Biochemist: The target is a type II toxin-antitoxin system HigB family toxin from Bacteroidota, possibly just one domain of it, and the binder is a nanobody.

Toxin: MKVHLIKESTIDRFTLDHARSKSSFDEWLKKLKTAIWHSPADIRGSYPAADLLGNGSDRVIFDIGGNNYHMVCKYFFGPNRVHLSICWIGTHAEYTHLCRRGLQYPIYIY

Starting nanobody: QVQLQESGGGLVQAGGSLRLSCAASGSVSSLILAGWYRQAPGKQREFVAISMRNFNMYAGSVKGRFTISRDNAKNTVYLQMNSLEPEDTAVYYCNVGQGDDDYWGQGTQVTVSA

Predicted structure:
């Protein structure tokens, strides 16, 4: 199934505040446009470093620009498309603080 | 080193309001995350609210009743608690993140009587 990214403009807003991330997000988006996923495991086929959180969360964490930025997404495998929602984007330091509090599971601010 | 001092706790009747304050002092620079947690007797510490950069987030049980805010000039984090219920009775802890470090306050008791 092809992937539909919900609220892609969220990435644009983040890159305006974090200009060094722009090329890494452009590369991530380019790869997403050609992605075909049948199950959550296929996400790691497109992005080998992606972290599938499990525990029924339907969440995946993408590393952007190496370890500099993290993007928390929620996936839903529909009948014809995979829907990918952006829940949160931030720096590594911000992500570290989220994870220490377990907030990578419930956070959804977009 | 950052020190946190909570204040504003106390005893209140159900339906009442309290405002908690958390003043950060010491080597304070840029607070990445500020938040409030609570722990009732015999329960695990639970998330109440966070404030990070340009968003706030709340636990479902307090959404619409509690408001987190920050005064960056005073390095102070607030929790406005309205429409308090007996189930809100707990020790409330302030928490801040700066750089790679976490800092926790000592806690302030909030008791809501029926």
């Amino acid at each position: 199934m092809k992937v539909h990214l919900i609220k892609e403009s969220t990435i644009d807003r983040f890159t305006l505040d974090h200009a060094r991330s722009k090329s890494s997000f452009d590369e991530w988006l380019k790869k997403l446009k050609t992605a075909i996923w049948h199950s959550p495991a296929d996400i790691r086929g497109s992005y080998p470093a992606a972290d599938l959180l499990g525990n029924g969360s339907d969440r995946v964490i993408f590393d952007i620009g190496g370890n500099n930025y993290h993007m928390v997404c929620k996936y839903f495998f529909g009948p014809n498309r995979v829907h990918l929602s952006i829940c949160w984007i931030g720096t590594h330091a911000e992500y570290t603080h989220l994870c220490r509090r377990g907030l990578q599971y419930p956070i959804y601010i977009y | 080193q950052v020190q946190l001092q909570e204040s504003g706790g106390g005893l209140v009747q159900a339906g009442g309001s309290l405002r908690l304050s958390c003043a950060a002092s010491g080597s304070v620079s840029s607070l990445i995350l500020a938040g409030w947690y609570r722990q009732a007797p015999g329960k695990q510490r639970e998330f109440v609210a966070i404030s990070m950069r340009n968003f706030n987030m709340y636990a479902g049980s307090v959404k619409g009743r509690f408001t987190i805010s920050r005064d960056n000039a005073k390095n102070t984090v607030y929790l406005q608690m309205n429409s308090l219920e007996p189930e809100d009775t707990a020790v409330y802890y302030c928490n801040v993140g700066q750089g790679d470090d976490d800092y926790w306050g000592q806690g302030t008791q909030v008791t809501v009587s029926a």

Numbering each chain sequentially, how do they fit together?

Structural biologist: Structures and outcomes here are model predictions, so experiments might disagree. The nanobody's I32, L33, Y37 and CDR3 meet a toxin helix bearing E94, H97, R100 and R101, and its R53 forms a salt bridge with that E94. Its F47, I50, F55 and M57 cover hydrophobic toxin loop residues from L103 to I109. Each candidate is compared with the parent sequence, the best design so far.

Biochemist: L33 in CDR1 rests against toxin H97 and R101. What does the replacement L33->I do?

Structural biologist: It scores above the parent sequence and is carried forward. The partners stay the same, so the contacts don't explain the gain.

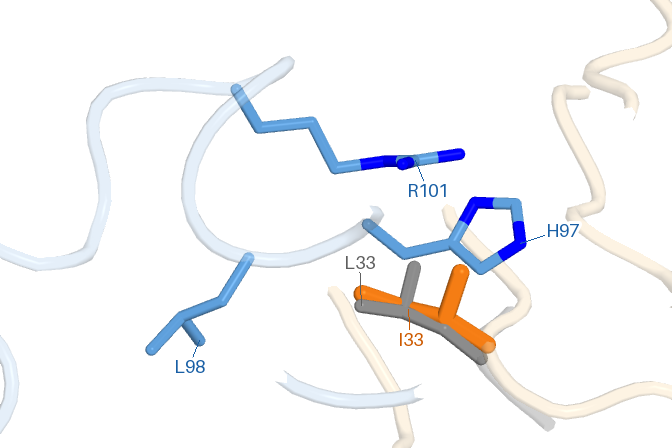
L33->I beside toxin H97, L98 and R101, with the old side chain gray, the new one orange and toxin residues blue. The close-ups each come from a single predicted structure, whose polar contacts are dashed; the text goes by what most predictions agree on, which may be fewer bonds.

Biochemist: D102 in CDR3 hydrogen-bonds to toxin H97 and forms salt bridges with R100 and R101. How about D102->E?

Structural biologist: The two score about level, so the parent sequence stays. The longer acid keeps only the R101 bridge, which suggests the other links are dispensable here.

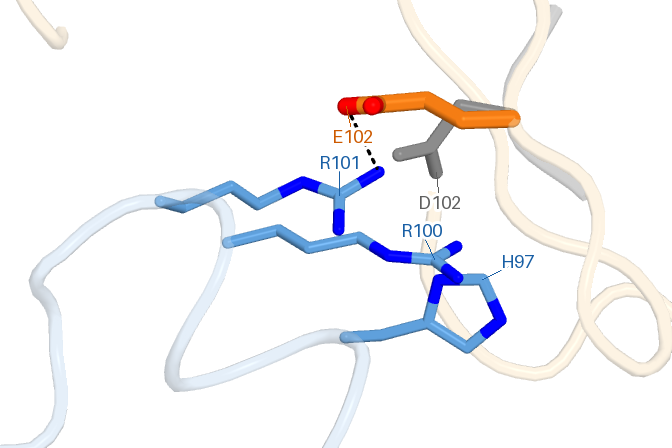
D102->E with toxin H97, R100 and R101.

Biochemist: Now D102->E comes with F55->G and D100->N. F55 in CDR2 lies against toxin I107 and I109, while D100 in CDR3 has a backbone hydrogen bond to toxin R100.

Structural biologist: This candidate scores above the parent sequence, and all three replacements are kept. N100 retains the backbone bond, E102 bridges to toxin R101, and G55 only grazes toxin I109. The nanobody's N54 now meets I109 and hydrogen-bonds to toxin Y110 and the backbone of I89. Glycine may let CDR2 settle closer, though the credit can't be divided.

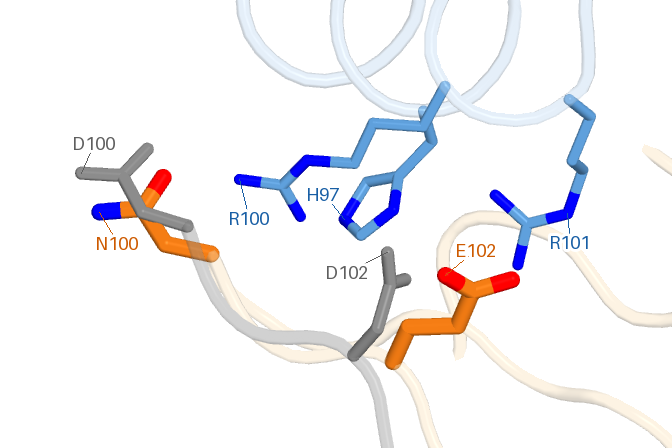
D102->E and D100->N with toxin H97, R100 and R101.

Biochemist: What if that G55, skimming toxin I109, undergoes G55->N?

Structural biologist: It scores far below. N55 just brushes toxin W88 and I109, and neighbouring N54 loses its new contacts. Glycine's small size or backbone freedom probably lets N54 reach them.

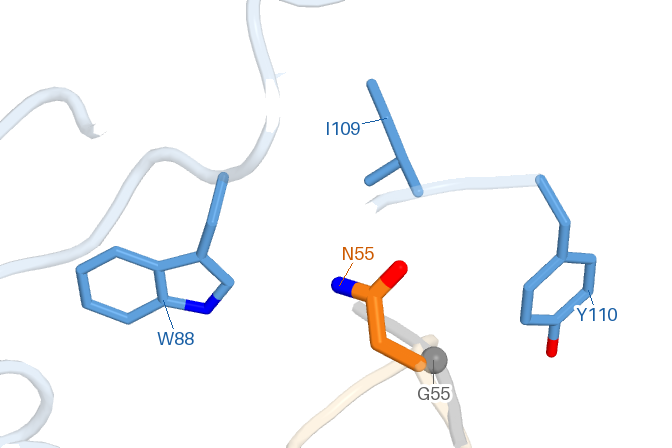
G55->N with toxin W88, I109 and Y110.

Biochemist: Take R53->Y, N100->G and D101->Q together. R53 in CDR2 pairs with toxin E94, N100 bonds through backbone to toxin R100, and D101 hardly meets the helix.

Structural biologist: The candidate falls far below the parent sequence. Y53 lies against toxin H18, G100 keeps the backbone bond, and Q101 remains peripheral. The lost salt bridge is a plausible cause, but it isn't isolated.

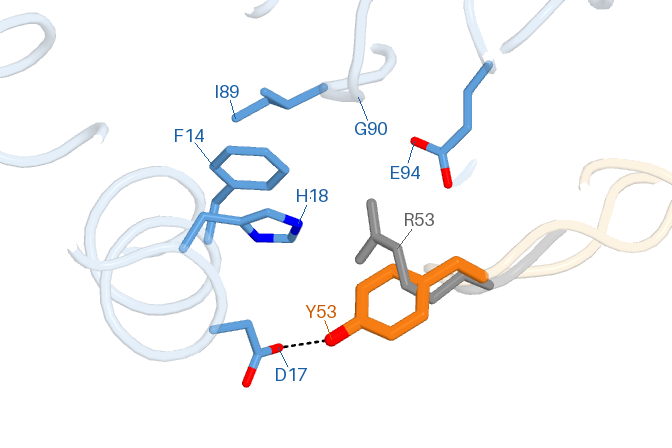
R53->Y with toxin residues including H18 and E94.

Biochemist: And I33->D, I50->M and M52->L? I33 touches toxin H97 and R101, while in CDR2, I50 touches toxin L103 and M52 touches toxin W88 and E94.

Structural biologist: Far below, with no reliable placement of the nanobody. Putting a charge into a packed site may be costly, although the other replacements could contribute.

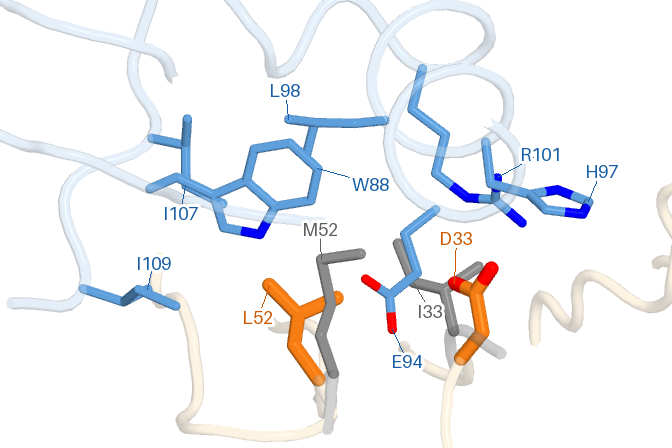
I33->D and M52->L laid onto the parent sequence's pose, with toxin residues including W88, E94, H97 and R101.

Biochemist: N56 in CDR2 only skims toxin I109. What comes of N56->H?

Structural biologist: It scores much the same and isn't adopted. Histidine also just skims I109, so this position seems to contribute little.

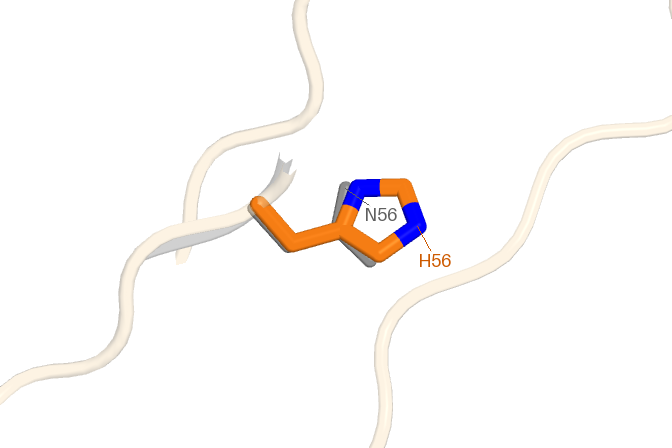
N56->H, with no toxin residue near enough to draw.

Biochemist: What about I33->L, where isoleucine sits against toxin H97 and R101?

Structural biologist: That scores below the parent sequence. Leucine keeps H97 but trades R101 for toxin L98. Isoleucine has led in both backgrounds, perhaps because branching near the backbone fits this helix better.

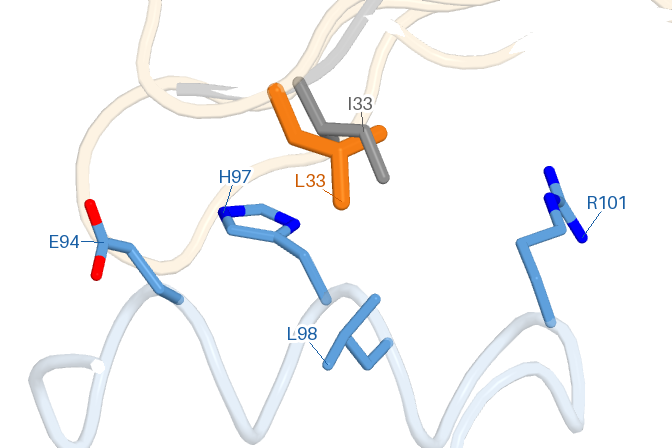
I33->L with toxin E94, H97, L98 and R101.

Biochemist: Consider I32->T, G55->Y and E102->K. I32 in CDR1 contacts toxin E94 and H97, G55 grazes toxin I109, and E102 pairs with toxin R101.

Structural biologist: They score far below, and the predicted arrangement is uncertain. Lysine could repel the toxin's arginines and tyrosine could disturb CDR2, but these effects can't be separated.

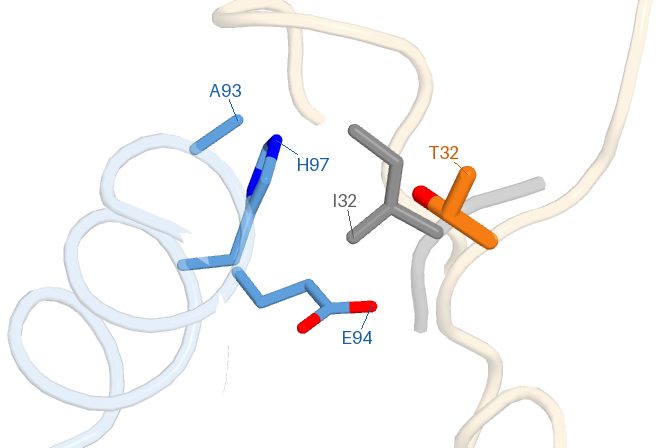
I32->T laid onto the parent sequence's pose, with toxin A93, E94 and H97.

Biochemist: How does I32->V fare with G97->I? Besides that I32 contact with the helix, this changes a CDR3 glycine lying lightly against toxin H97 and R101.

Structural biologist: The pair lands far below, without a dependable binding position. Valine is a modest change, so I suspect crowding at the glycine, though that is an inference.

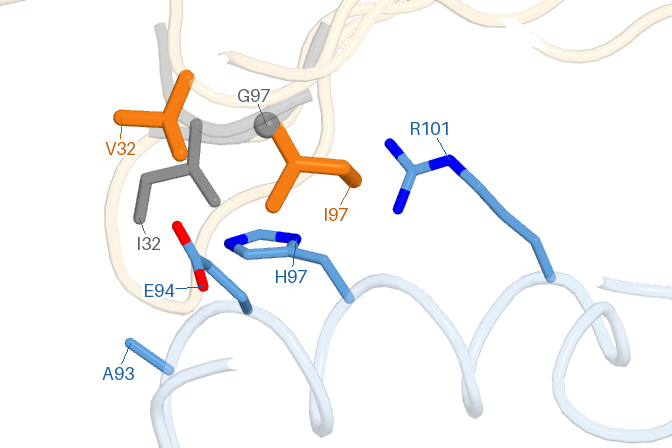
I32->V and G97->I laid onto the parent sequence's pose, with toxin A93, E94, H97 and R101.

Biochemist: Another candidate combines N54->V, M57->I and N95->W. N54 bonds to toxin I89 and Y110, M57 covers toxin L103, P106 and I107, and N95 in CDR3 hydrogen-bonds to toxin R101.

Structural biologist: It scores far below. V54 meets toxin F14 instead, I57 retains only I107, and W95 leans on R101 without the hydrogen bond. Lost polar bonds and reduced packing could both matter.

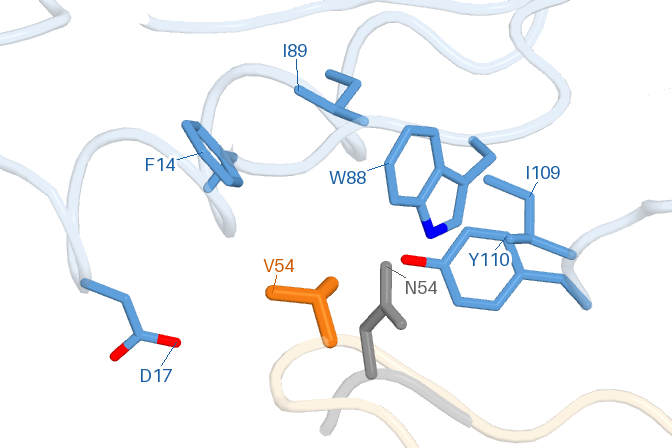
N54->V with toxin residues including F14, I89, I109 and Y110.

Biochemist: And G97->Y alone, at the glycine grazing toxin H97 and R101?

Structural biologist: Far below the parent sequence, with no trustworthy docking. This single replacement supports the idea that the position lacks room for bulk or needs glycine's flexibility.

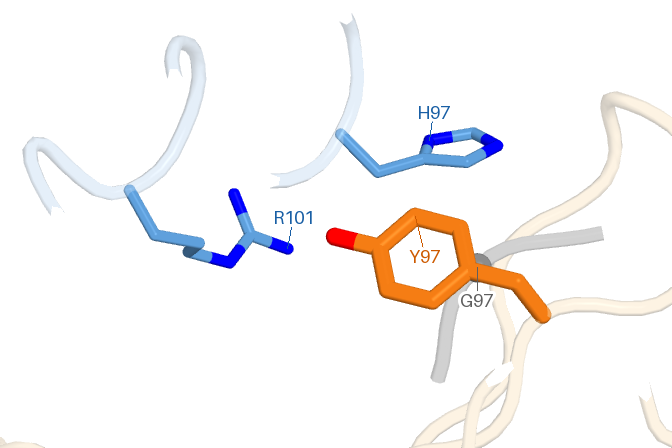
G97->Y laid beside toxin H97 and R101.

Biochemist: What happens with N95->P, given asparagine's hydrogen bond to toxin R101?

Structural biologist: The score drops far below. P95 still touches R101 and has a backbone hydrogen bond with it, while the nanobody's M52 loses toxin E94. Proline lacks the side-chain amide and may distort the base of CDR3.

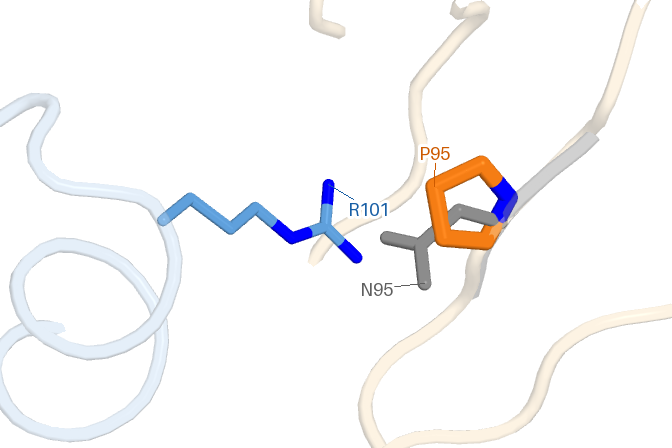
N95->P with toxin R101.

Biochemist: In CDR1, take S30->N and I32->P. S30 has no steady toxin contact, and I32 rests on toxin E94 and H97.

Structural biologist: This scores above the parent sequence and takes its place. Neither new residue holds a steady contact, but the nanobody's I33 shifts from toxin R101 to E94, its M52 from toxin E94 to I107, and its N95 bond from toxin R101 to H97. A reshaped CDR1 may seat the interface better, though neither replacement is isolated.

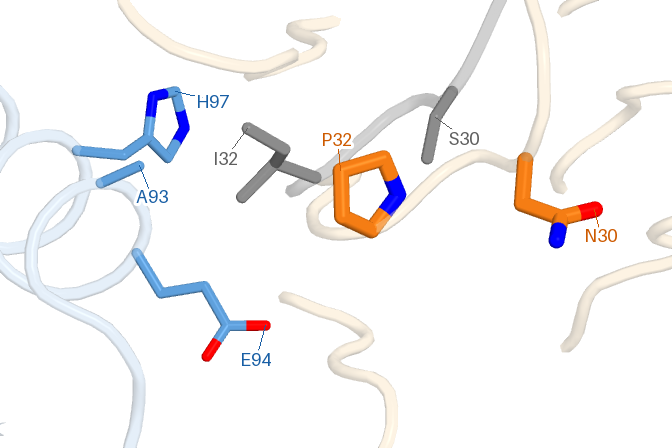
I32->P and S30->N with toxin A93, E94 and H97.

Biochemist: What of I33->L, N100->D and E102->D together? I33 touches toxin E94 and H97, N100 bonds through backbone to toxin R100, and E102 lies along toxin H97, R100 and R101, bridging to the last.

Structural biologist: Restoring these starting residues scores far below. L33 swaps E94 for R101, D100 keeps its bond, and D102 keeps the bridge and bonds to H97. Framework W104 loses toxin R101. Poorer packing may be responsible, consistent with leucine's earlier showing.

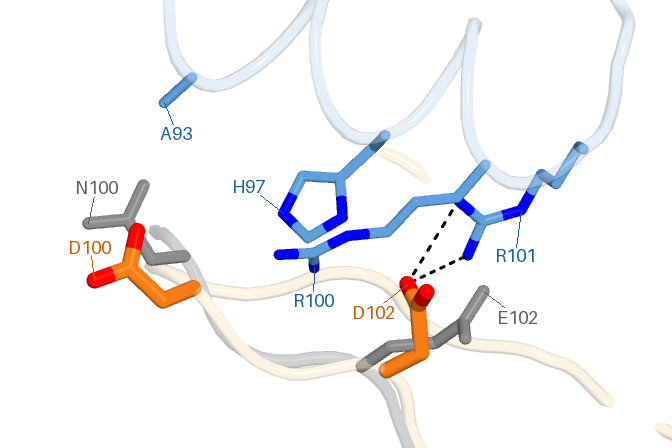
E102->D and N100->D with toxin A93, H97, R100 and R101.

Biochemist: How about I50->T with R53->S, where I50 meets toxin L103 and R53 pairs with toxin E94?

Structural biologist: That candidate also scores far below. T50 still touches L103, and S53 hydrogen-bonds to E94. A neutral bond may be a poor substitute for the salt bridge, and threonine offers less hydrophobic surface.

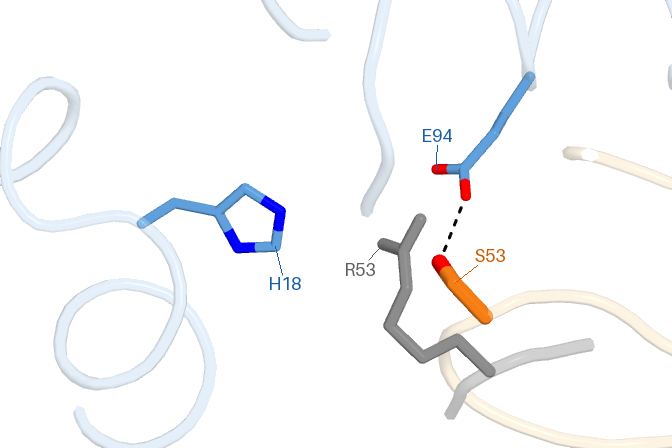
R53->S with toxin H18 and E94.

Biochemist: Then N56->S and N95->R: N56 skims toxin I109, and N95 now hydrogen-bonds to toxin H97.

Structural biologist: They come out far below the parent sequence. S56 stays marginal, while R95 brings positive charge against toxin R101, which loses the nanobody's Y37 and W104. Repulsion and crowding are plausible causes.

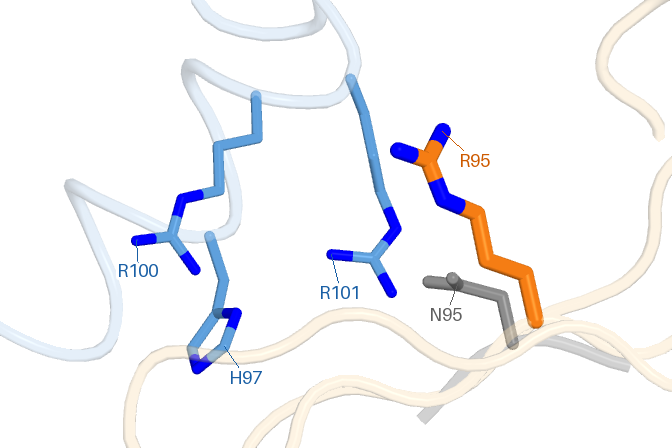
N95->R with toxin H97, R100 and R101.

Biochemist: And N95->D, at that same partner of toxin H97?

Structural biologist: It scores far below too. D95 gains a salt bridge with toxin R101, but its H97 bond disappears and the nanobody's W104 loses R101. Every candidate altering N95 falls, which suggests the site suits a compact neutral amide over either charge.

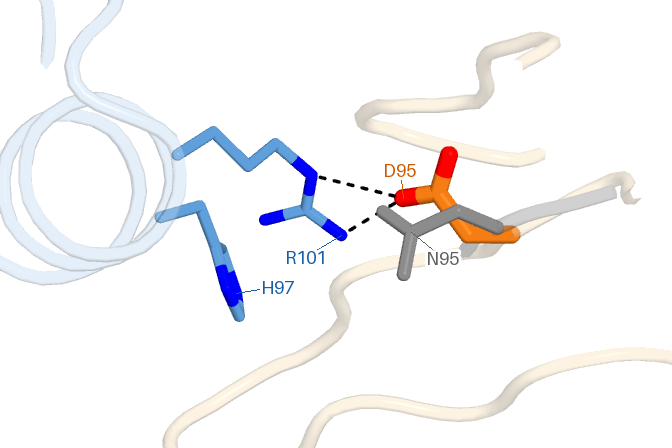
N95->D with toxin H97 and R101.

Biochemist: Which design is best overall?

Structural biologist: The one carrying S30->N, I32->P, L33->I, F55->G, D100->N and D102->E. It scores far above the start, with a confidently predicted interface.

Final nanobody: QVQLQESGGGLVQAGGSLRLSCAASGSVSNLPIAGWYRQAPGKQREFVAISMRNGNMYAGSVKGRFTISRDNAKNTVYLQMNSLEPEDTAVYYCNVGQGNDEYWGQGTQVTVSA

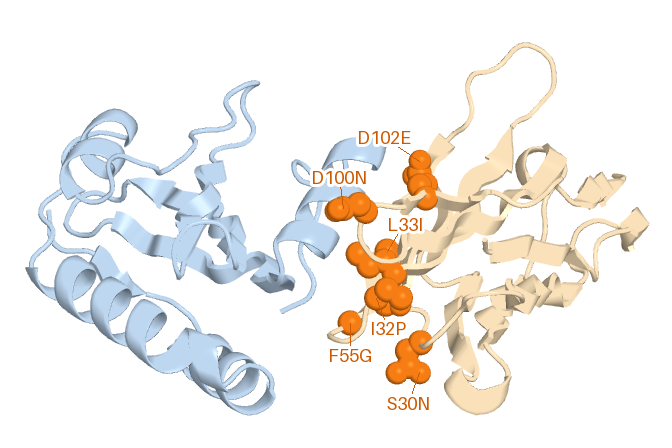
The final complex, with the toxin pale blue, the nanobody pale orange and side chains differing from the start as orange spheres.

Biochemist: So what does this toxin want from a binder?

Structural biologist: Along the toxin helix, the predictions favor nanobody I33 against E94 and H97, neutral N95 bonding to H97, positive R53 opposite E94, and an acid at 102 opposite R101, which Y37 and W104 also flank. The nanobody's F47, I50, M52 and M57 supply hydrophobic cover for toxin W88, L103, P106, I107 and I109. Its N54 bonds to toxin I89 and Y110, apparently helped by glycine at 55, and the N30 and P32 pair seems to help indirectly.

The predictions disfavor side chains at nanobody position 55, bulk at 97, and charge or proline at 95. Candidates that give up R53 or reverse the charge at 102 also fare poorly, though always alongside other replacements.